# Side-chain choices in a minibinder for an ESAT-6-like protein

The target is an ESAT-6-like protein from an unclassified Streptomyces.

Target sequence: MPDVTLVKAAANTAIEEMTQANKAMVDALQDMLDRIRPLQHSFQGTTAIAWNDFQNTVNTSINQMNQAFGQGAQALERMVDAQIEADLRGGQIMSH

Starting binder sequence: HLLKAQTKIFLLNIIKLAKFVIRFGPDNEDDFRELLGIIADANEKGFDYMDDELKDLAKEIREKIEEAAASKVDDPDEALEVFDELEEEIEEA

Folding the sequences together gives this model.
């Protein structure tokens, strides 16, 4: 049977790595917008409205990325709990 | 893997901004290249953290952004079609 402490430690490490990756991708999108903002006057046509709509789209995407991260972390925790429960039930059967 | 959804959202935003610059960007070639360069840099900053299944697509997206920046496409609709195809590949991955 896998050690419950080792399974939980592996899950926490995976969550930390996912947290770092999600933050890096979110930060890259935010940095991109910050670098483009001074250049927005170079866009043609009705660019102020189009740029504001795009910024809202990126901000919505960042919220979706953070939501998907939270759901993924919770799913990992549920999978680990289910594995531990299955291993304990297998051990209980064998003890008889 | 658990990062696939985040990687898809990230890459779709890279493509959407590239298409925005191609469609609405400046006629000045230096400004056009600078804008697409900023987008390519964002793709590169995120690359090591992406889901492995999508890294080959991320490389192709970067290459197409750099091609558009370097050559200043004569036909914007042709360049936009390339990014539309990449967008579909990401959604299907």
């Amino acid at each position: 049977m896998p050690d419950v402490t080792l399974v939980k430690a592996a899950a926490n490490t995976a969550i930390e790595e996912m947290t770092q990756a999600n933050k890096a991708m979110v930060d890259a999108l935010q940095d991109m917008l910050d670098r483009i903002r001074p250049l927005q006057h170079s866009f043609q046509g009705t660019t102020a409205i189009a740029w504001n709509d795009f910024q809202n789209t990126v901000n919505t995407s960042i919220n979706q990325m953070n939501q998907a991260f939270g759901q993924g972390a919770q799913a990992l925790e549920r999978m680990v709990d289910a594995q531990i429960e299955a291993d304990l039930r297998g051990g209980q059967i064998m003890s008889h | 893997h658990l990062l696939k959804a985040q990687t898809k959202i990230f890459l779709l935003n890279i493509i959407k901004l590239a298409k925005f610059v191609i469609r609405f960007g400046p006629d000045n070639e230096d400004d056009f290249r600078e804008l697409l360069g900023i987008i390519a840099d964002a793709n590169e900053k995120g690359f090591d953290y992406m889901d492995d299944e999508l890294k080959d697509l991320a490389k192709e997206i970067r290459e197409k952004i750099e091609e558009a920046a370097a050559s200043k496409v004569d036909d914007p609709d042709e360049a936009l079609e390339v990014f539309d195809e990449l967008e579909e590949e990401i959604e299907e991955a």

Every structure and outcome here reflects a computer's prediction of the interface rather than a laboratory measurement.

## 1. Leu2Met/Gln6Arg

Problem: What does Leu2Met/Gln6Arg do in the binder's first helix?

Solution: It is computed to be neutral. Binder position 2 trades target Met18 for Gly72, while Arg6 keeps target Met65 and adds Met25. The starting design remains the parent sequence, on which mutants are built until one improves on it.

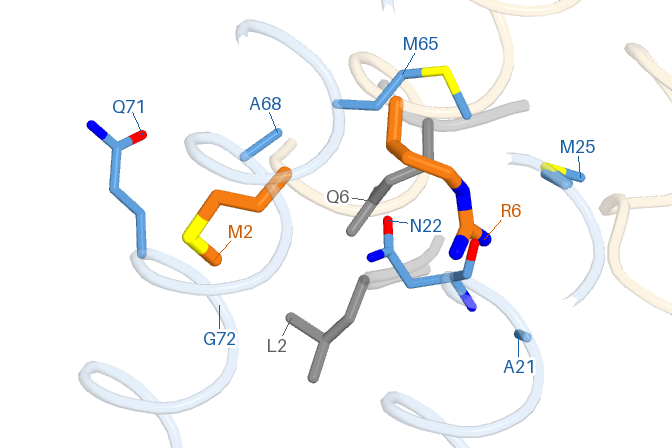
Leu2Met/Gln6Arg, with old side chains in gray, new ones in orange and target residues, including Met25, Met65 and Gly72, in blue. The close-ups each come from a single predicted structure, whose polar contacts are dashed; the description keeps to bonds found in a majority of the models.

## 2. Leu17Phe/Phe24Glu/Ala42Tyr

Problem: How does Leu17Phe/Phe24Glu/Ala42Tyr fare?

Solution: The prediction hardly moves. Phe17 adds target Leu33 and Val58, Tyr42 spreads onto target Ala28, Asp31 and Arg35, and Glu24 hydrogen-bonds to target Thr47. Lost hydrogen bonds to target Gln44 may offset these gains.

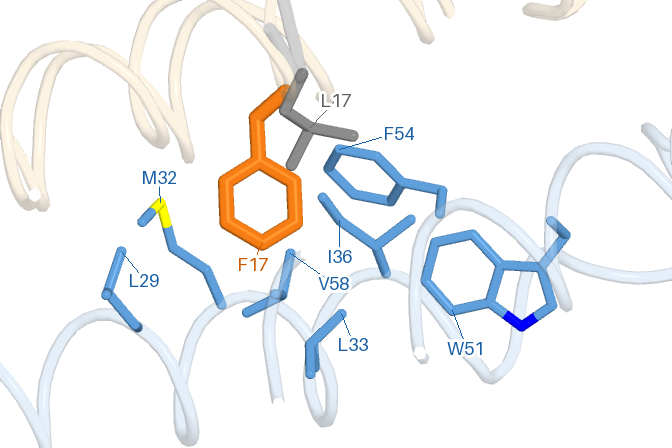
Leu17Phe among target Met32, Leu33, Ile36, Phe54 and Val58.

## 3. Lys45Leu/Gly46Phe

Problem: Does the binder's second helix benefit from Lys45Leu/Gly46Phe?

Solution: This mutant is computed to be strongly unfavorable. Leu45 removes a positive charge near target Arg35, and Phe46 covers target Ala24, Met25 and Ala28. However, binder Gln6 loses target Met65 and binder Tyr49 loses target Gln20, so a ring in place of glycine may wedge the helices apart.

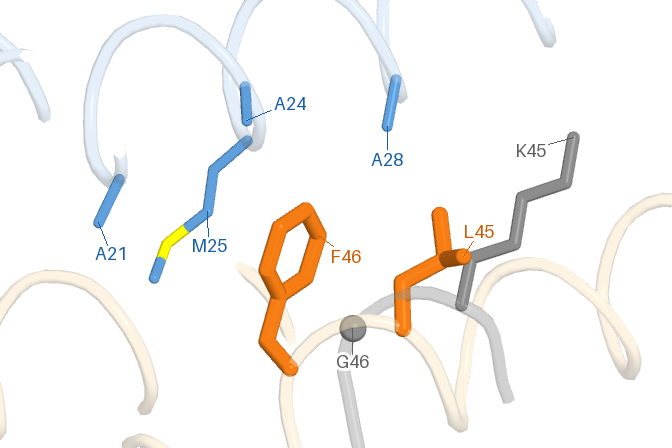
Lys45Leu/Gly46Phe near target Ala24, Met25 and Ala28, with the old binder overlaid on the new pose.

## 4. Gln6Leu

Problem: What happens when Gln6Leu makes a polar position hydrophobic?

Solution: The computed result matches the parent sequence. Leu6 retains target Met65 and reaches Phe69, both suitable nonpolar partners, yet the added contact brings no clear advantage.

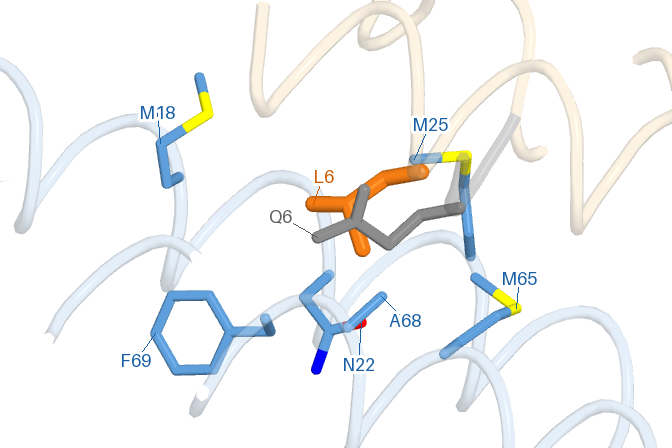
Gln6Leu beside target Met65 and Phe69.

## 5. Phe10Val/Leu35Glu/Tyr49Trp

Problem: What follows from Phe10Val/Leu35Glu/Tyr49Trp?

Solution: It is computed to be highly unfavorable, and the binder cannot be placed reliably. In the parent sequence, Phe10 rests on target Met25, Ala28 and Leu29, Leu35 on target Ile36, Leu39 and Phe43, and Tyr49 on target Gln20, Ala21 and Ala24. Shrinking the first, charging the second or enlarging the third could each disrupt this largely hydrophobic fit.

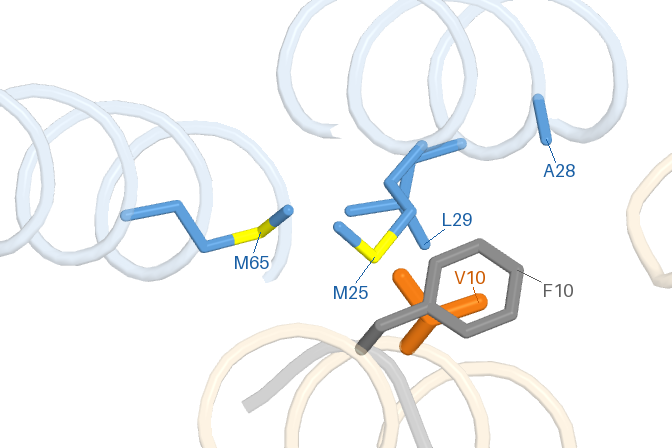
Phe10Val with target Met25, Ala28, Leu29 and Met65.

## 6. Ile39Lys

Problem: How does the interface respond to Ile39Lys?

Solution: The substitution is computed to make little difference, although the pose shifts. Ile39 touches target Met32, whereas lysine finds no lasting partner. New contacts, including binder Tyr49 with target Glu17, may compensate.

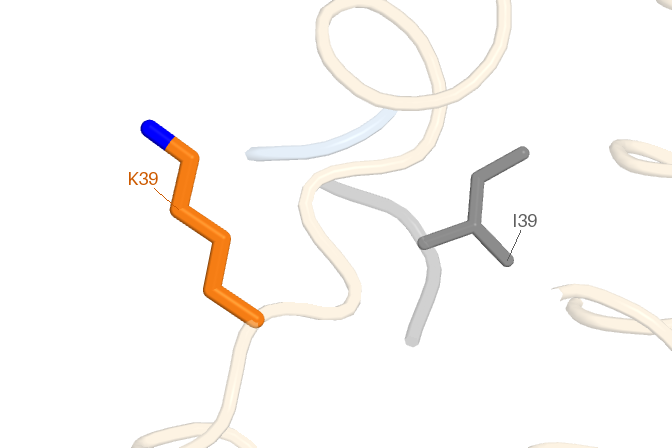
Ile39Lys, with the old binder overlaid on the new pose and no target residue near enough to draw.

## 7. Thr7Ser/Ile9Thr

Problem: What comes of trimming the first helix's side chains with Thr7Ser/Ile9Thr?

Solution: Predicted binding stays level. Binder position 7 only grazes target Met25 either way. Thr9 gives up target Gln64 but keeps Ser61 and Met65, a partly polar patch that plausibly accepts threonine.

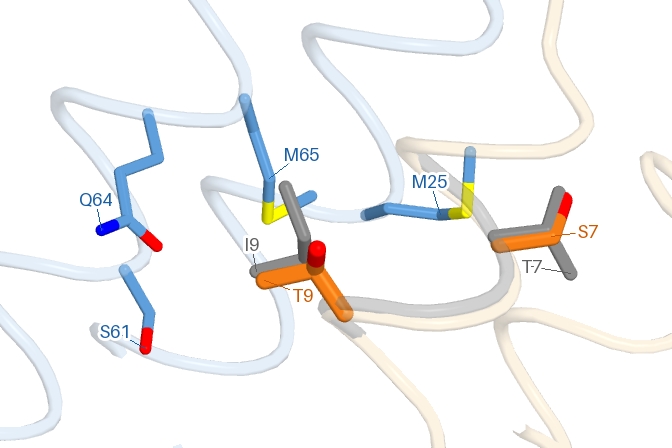
Thr7Ser/Ile9Thr facing target Met25, Ser61, Gln64 and Met65.

## 8. Phe20Leu

Problem: Does removing a ring through Phe20Leu matter?

Solution: The computed effect is negligible. Phe20 meets target Phe43, Ala50 and Trp51, while leucine settles against target Ala50 and Phe54, apparently exchanging one hydrophobic fit for another.

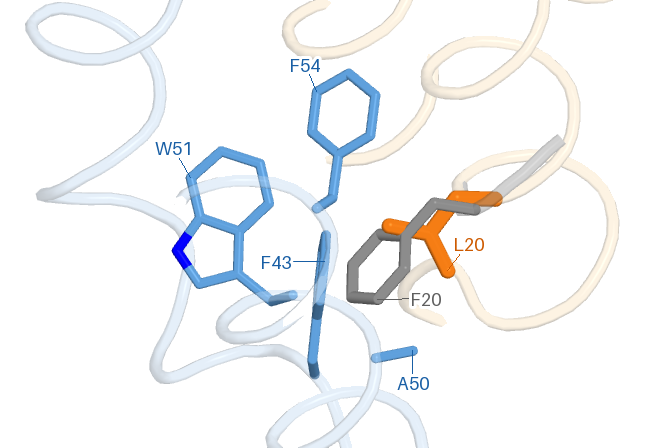
Phe20Leu amid target Phe43, Ala50, Trp51 and Phe54.

## 9. Ile38Tyr/Gly46Tyr

Problem: What do the added rings of Ile38Tyr/Gly46Tyr do?

Solution: They are computed to be unfavorable. Tyr38 keeps target Arg35 and Ile36 but loses Met32, and Tyr46 lies against target Ala21, Ala24 and Met25. Binder Gln6 again loses target Met65, suggesting that bulk at position 46 disturbs the fit, though neither mutant isolates it.

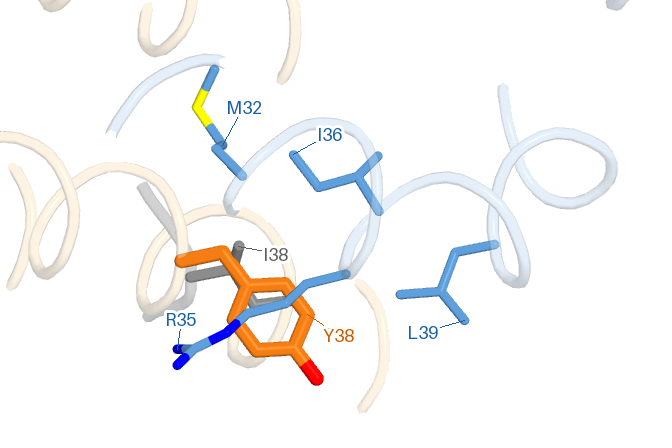
Ile38Tyr alongside target Met32, Arg35, Ile36 and Leu39.

## 10. Ile14Val/Ile38Val/Met50Arg

Problem: How does Ile14Val/Ile38Val/Met50Arg compare with the parent sequence?

Solution: They are computed to be about even. Val14, like isoleucine, only brushes target Met32, and the shorter Val38 loses target Met32 and Ile36. A new salt bridge from Arg50 to target Glu17 may balance the lost packing.

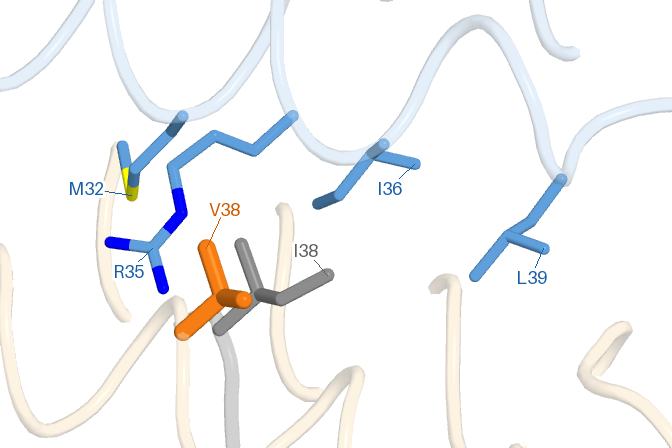
Ile38Val opposite target Met32, Arg35 and Ile36.

## 11. Ala42Thr

Problem: What does Ala42Thr do on its own?

Solution: It is computed to be favorable, and this mutant becomes the parent sequence. Alanine contacts target Met32, and threonine also reaches target Ala28, probably filling a small gap between helices. Elsewhere, binder Phe24 gains target Thr47, while binder Asp27 loses its hydrogen bond to target Gln44.

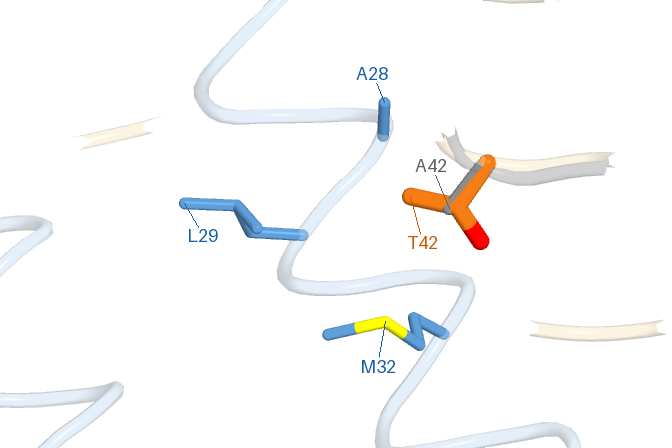
Ala42Thr against target Ala28, Leu29 and Met32.

## 12. Leu2Met

Problem: With Thr42 in place, what does Leu2Met contribute?

Solution: No appreciable change is computed. Met2 keeps target Met18 and swaps Gly72 for Leu76, so the flexible side chain seems merely to relocate its packing.

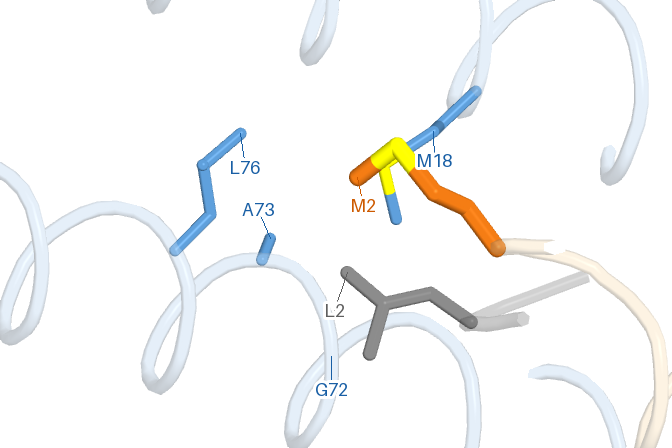
Leu2Met near target Met18, Gly72 and Leu76.

## 13. Leu17Ile/Glu34Lys

Problem: What is the effect of Leu17Ile/Glu34Lys?

Solution: The pair comes out neutral in the prediction. Ile17 stays on target Met32 and Phe54 while trading Ile36 for Val58. Binder position 34 touches target Leu39 with either charge, which suggests that this contact uses the side chain's hydrocarbon stem.

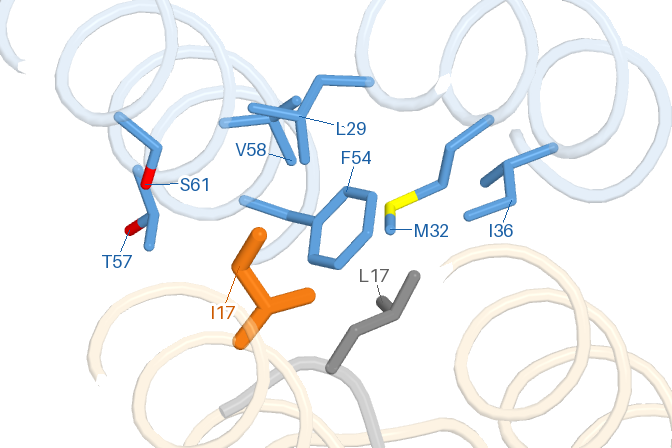
Leu17Ile among target Met32, Ile36, Phe54 and Val58.

## 14. Gln6Trp/Leu35Tyr/Thr42Met

Problem: How do the larger side chains of Gln6Trp/Leu35Tyr/Thr42Met fare?

Solution: Together they are computed to be strongly unfavorable. Trp6 adds target Met18, Asn22 and Phe69, with hydrogen bonds to target Asn22 and the Met65 backbone. Tyr35 loses target Phe43 but hydrogen-bonds to the target's Leu39 backbone, and Met42 adds target Asp31. These contacts do not readily explain the drop, though crowding might.

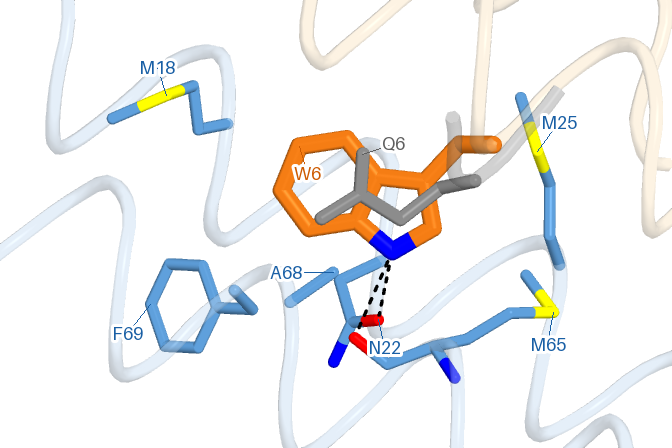
Gln6Trp surrounded by target Met18, Asn22, Met65 and Phe69.

## 15. Phe24His/Leu35Ala/Glu85Asp

Problem: Where does Phe24His/Leu35Ala/Glu85Asp leave the design?

Solution: Computed to be favorable, it becomes the parent sequence. His24 loses packing against target Thr47, Ala35 only skims target Ile36 and Leu39, and binder position 85 has no stable target partner before or after. The smaller side chains may let binder Asp31 form its new hydrogen bond to target Ser42, but no single substitution can take the credit.

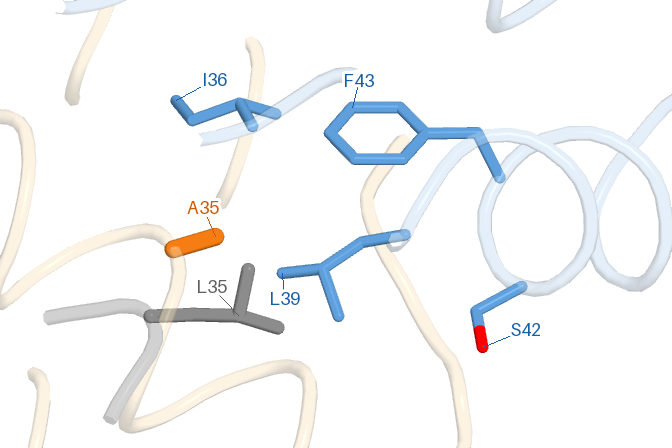
Leu35Ala beside target Ile36, Leu39, Ser42 and Phe43.

## 16. Leu2Pro

Problem: What does Leu2Pro do at the binder's N-terminus?

Solution: The substitution is computed to be favorable and is carried forward. Proline touches target Met18 and Gly72, just as leucine does. Binder Thr7 gains target Met25, binder Ile39 gains target Ile36, and binder Lys45 leaves both an attraction to target Asp31 and a repulsion from target Arg35. Proline is well tolerated in a helix's first turn and may subtly reseat the binder.

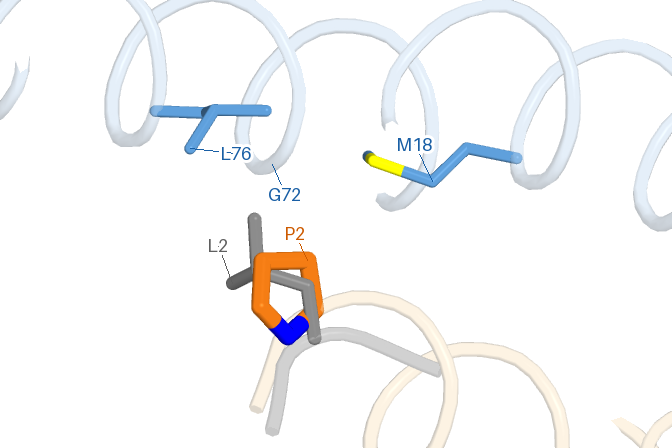
Leu2Pro next to target Met18, Gly72 and Leu76.

## 17. Gln6Arg/Ala35Ile

Problem: How does this parent sequence take Gln6Arg/Ala35Ile?

Solution: The result is computed to be unfavorable. Ile35 restores packing with target Ile36, Leu39 and Phe43. Arg6 reaches target Ala21, Met25 and Met65 but gives up glutamine's hydrogen bond to the backbone of target Met18, a residue that binder Pro2 also loses. Arg6 is tolerated in mutant 1, so the cost may depend on the new background or on Ile35.

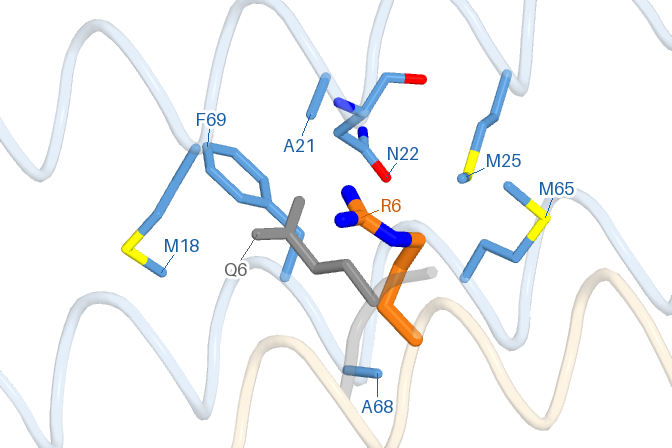
Gln6Arg among target Met18, Ala21, Met25 and Met65.

## 18. Gln6Tyr/Tyr49Leu

Problem: What does Gln6Tyr/Tyr49Leu change?

Solution: Overall, it is computed to be a tie. Tyr6 extends beyond target Met18 to Met25, Met65, Ala68 and Phe69, and hydrogen-bonds to target Asn22. Leu49 keeps target Ala21 but loses Gln20 and Ala24, so the effects may cancel.

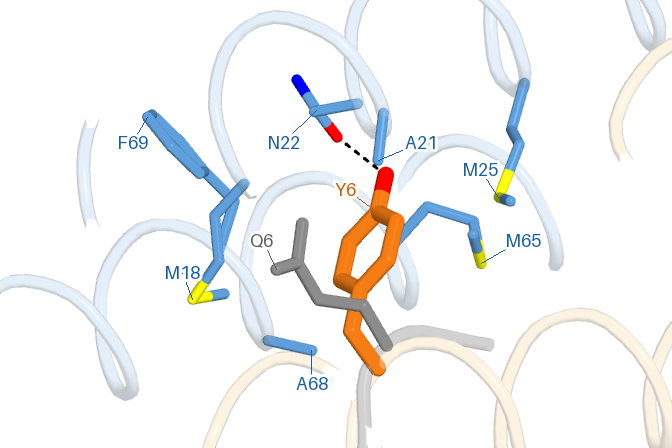
Gln6Tyr with target Met18, Asn22, Met25, Met65 and Phe69.

## 19. Gln6Leu/Val21Leu

Problem: What happens with Gln6Leu/Val21Leu?

Solution: This pair is computed to be favorable, and both substitutions are kept. Leu6 leaves target Met18 for a mostly nonpolar pocket of target Asn22, Met25, Met65, Ala68 and Phe69. The longer Leu21 retains target Phe54 and adds Phe43. Since Gln6Leu alone is neutral in mutant 4, the gain may come from Leu21, the pairing or the changed background.

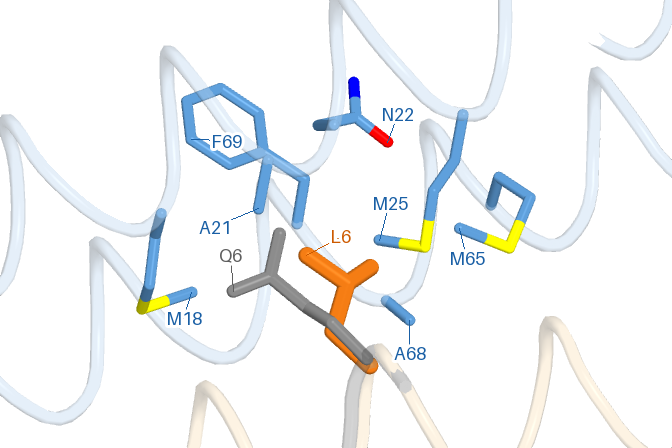
Gln6Leu amid target Asn22, Met25, Met65, Ala68 and Phe69.

## What this target wants from a binder

Mutant 19 is the best design overall, computed to be far more favorable than the start, with a confidently predicted interface. It carries Leu2Pro/Gln6Leu/Val21Leu/Phe24His/Leu35Ala/Ala42Thr/Glu85Asp.

Final binder sequence: HPLKALTKIFLLNIIKLAKFLIRHGPDNEDDFREALGIIADTNEKGFDYMDDELKDLAKEIREKIEEAAASKVDDPDEALEVFDDLEEEIEEA

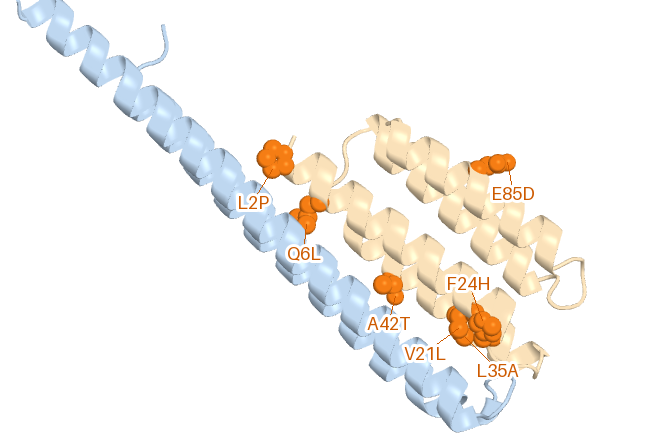
The final complex, with the target in pale blue, the binder in pale orange and side chains that differ from the start as orange spheres.

The predictions favor a hydrophobic face on the binder's first helix. Leu6 and Phe10 cover target Met25 and Met65, while binder Leu17, Phe20 and Leu21 gather around target Phe54. On the second helix, they favor Ile38 and a compact Thr42 against target Met32, with binder Tyr49 over target Ala21 and Ala24. Threonine at 42 and proline at 2 have the clearest support, because each improves the prediction alone.

Polar contacts border this core in the model: binder Asn13 with target Ser61 and Gln64, binder Asp31 with target Ser42, and binder Asp41 with target Arg35. The binder's backbone at positions 24, 25 and 27 hydrogen-bonds to the target around Ser42 and Gln44. Nearby, the predictions favor a small alanine at binder position 35, at least alongside His24 and Asp85.

The predictions disfavor mutants that put an aromatic ring at binder position 46, enlarge positions 6, 35 and 42 together, or combine a smaller residue at 10 with a charge at 35 and tryptophan at 49. Extra contacts alone are a poor guide, since the computed gains here come from modest changes in size and shape.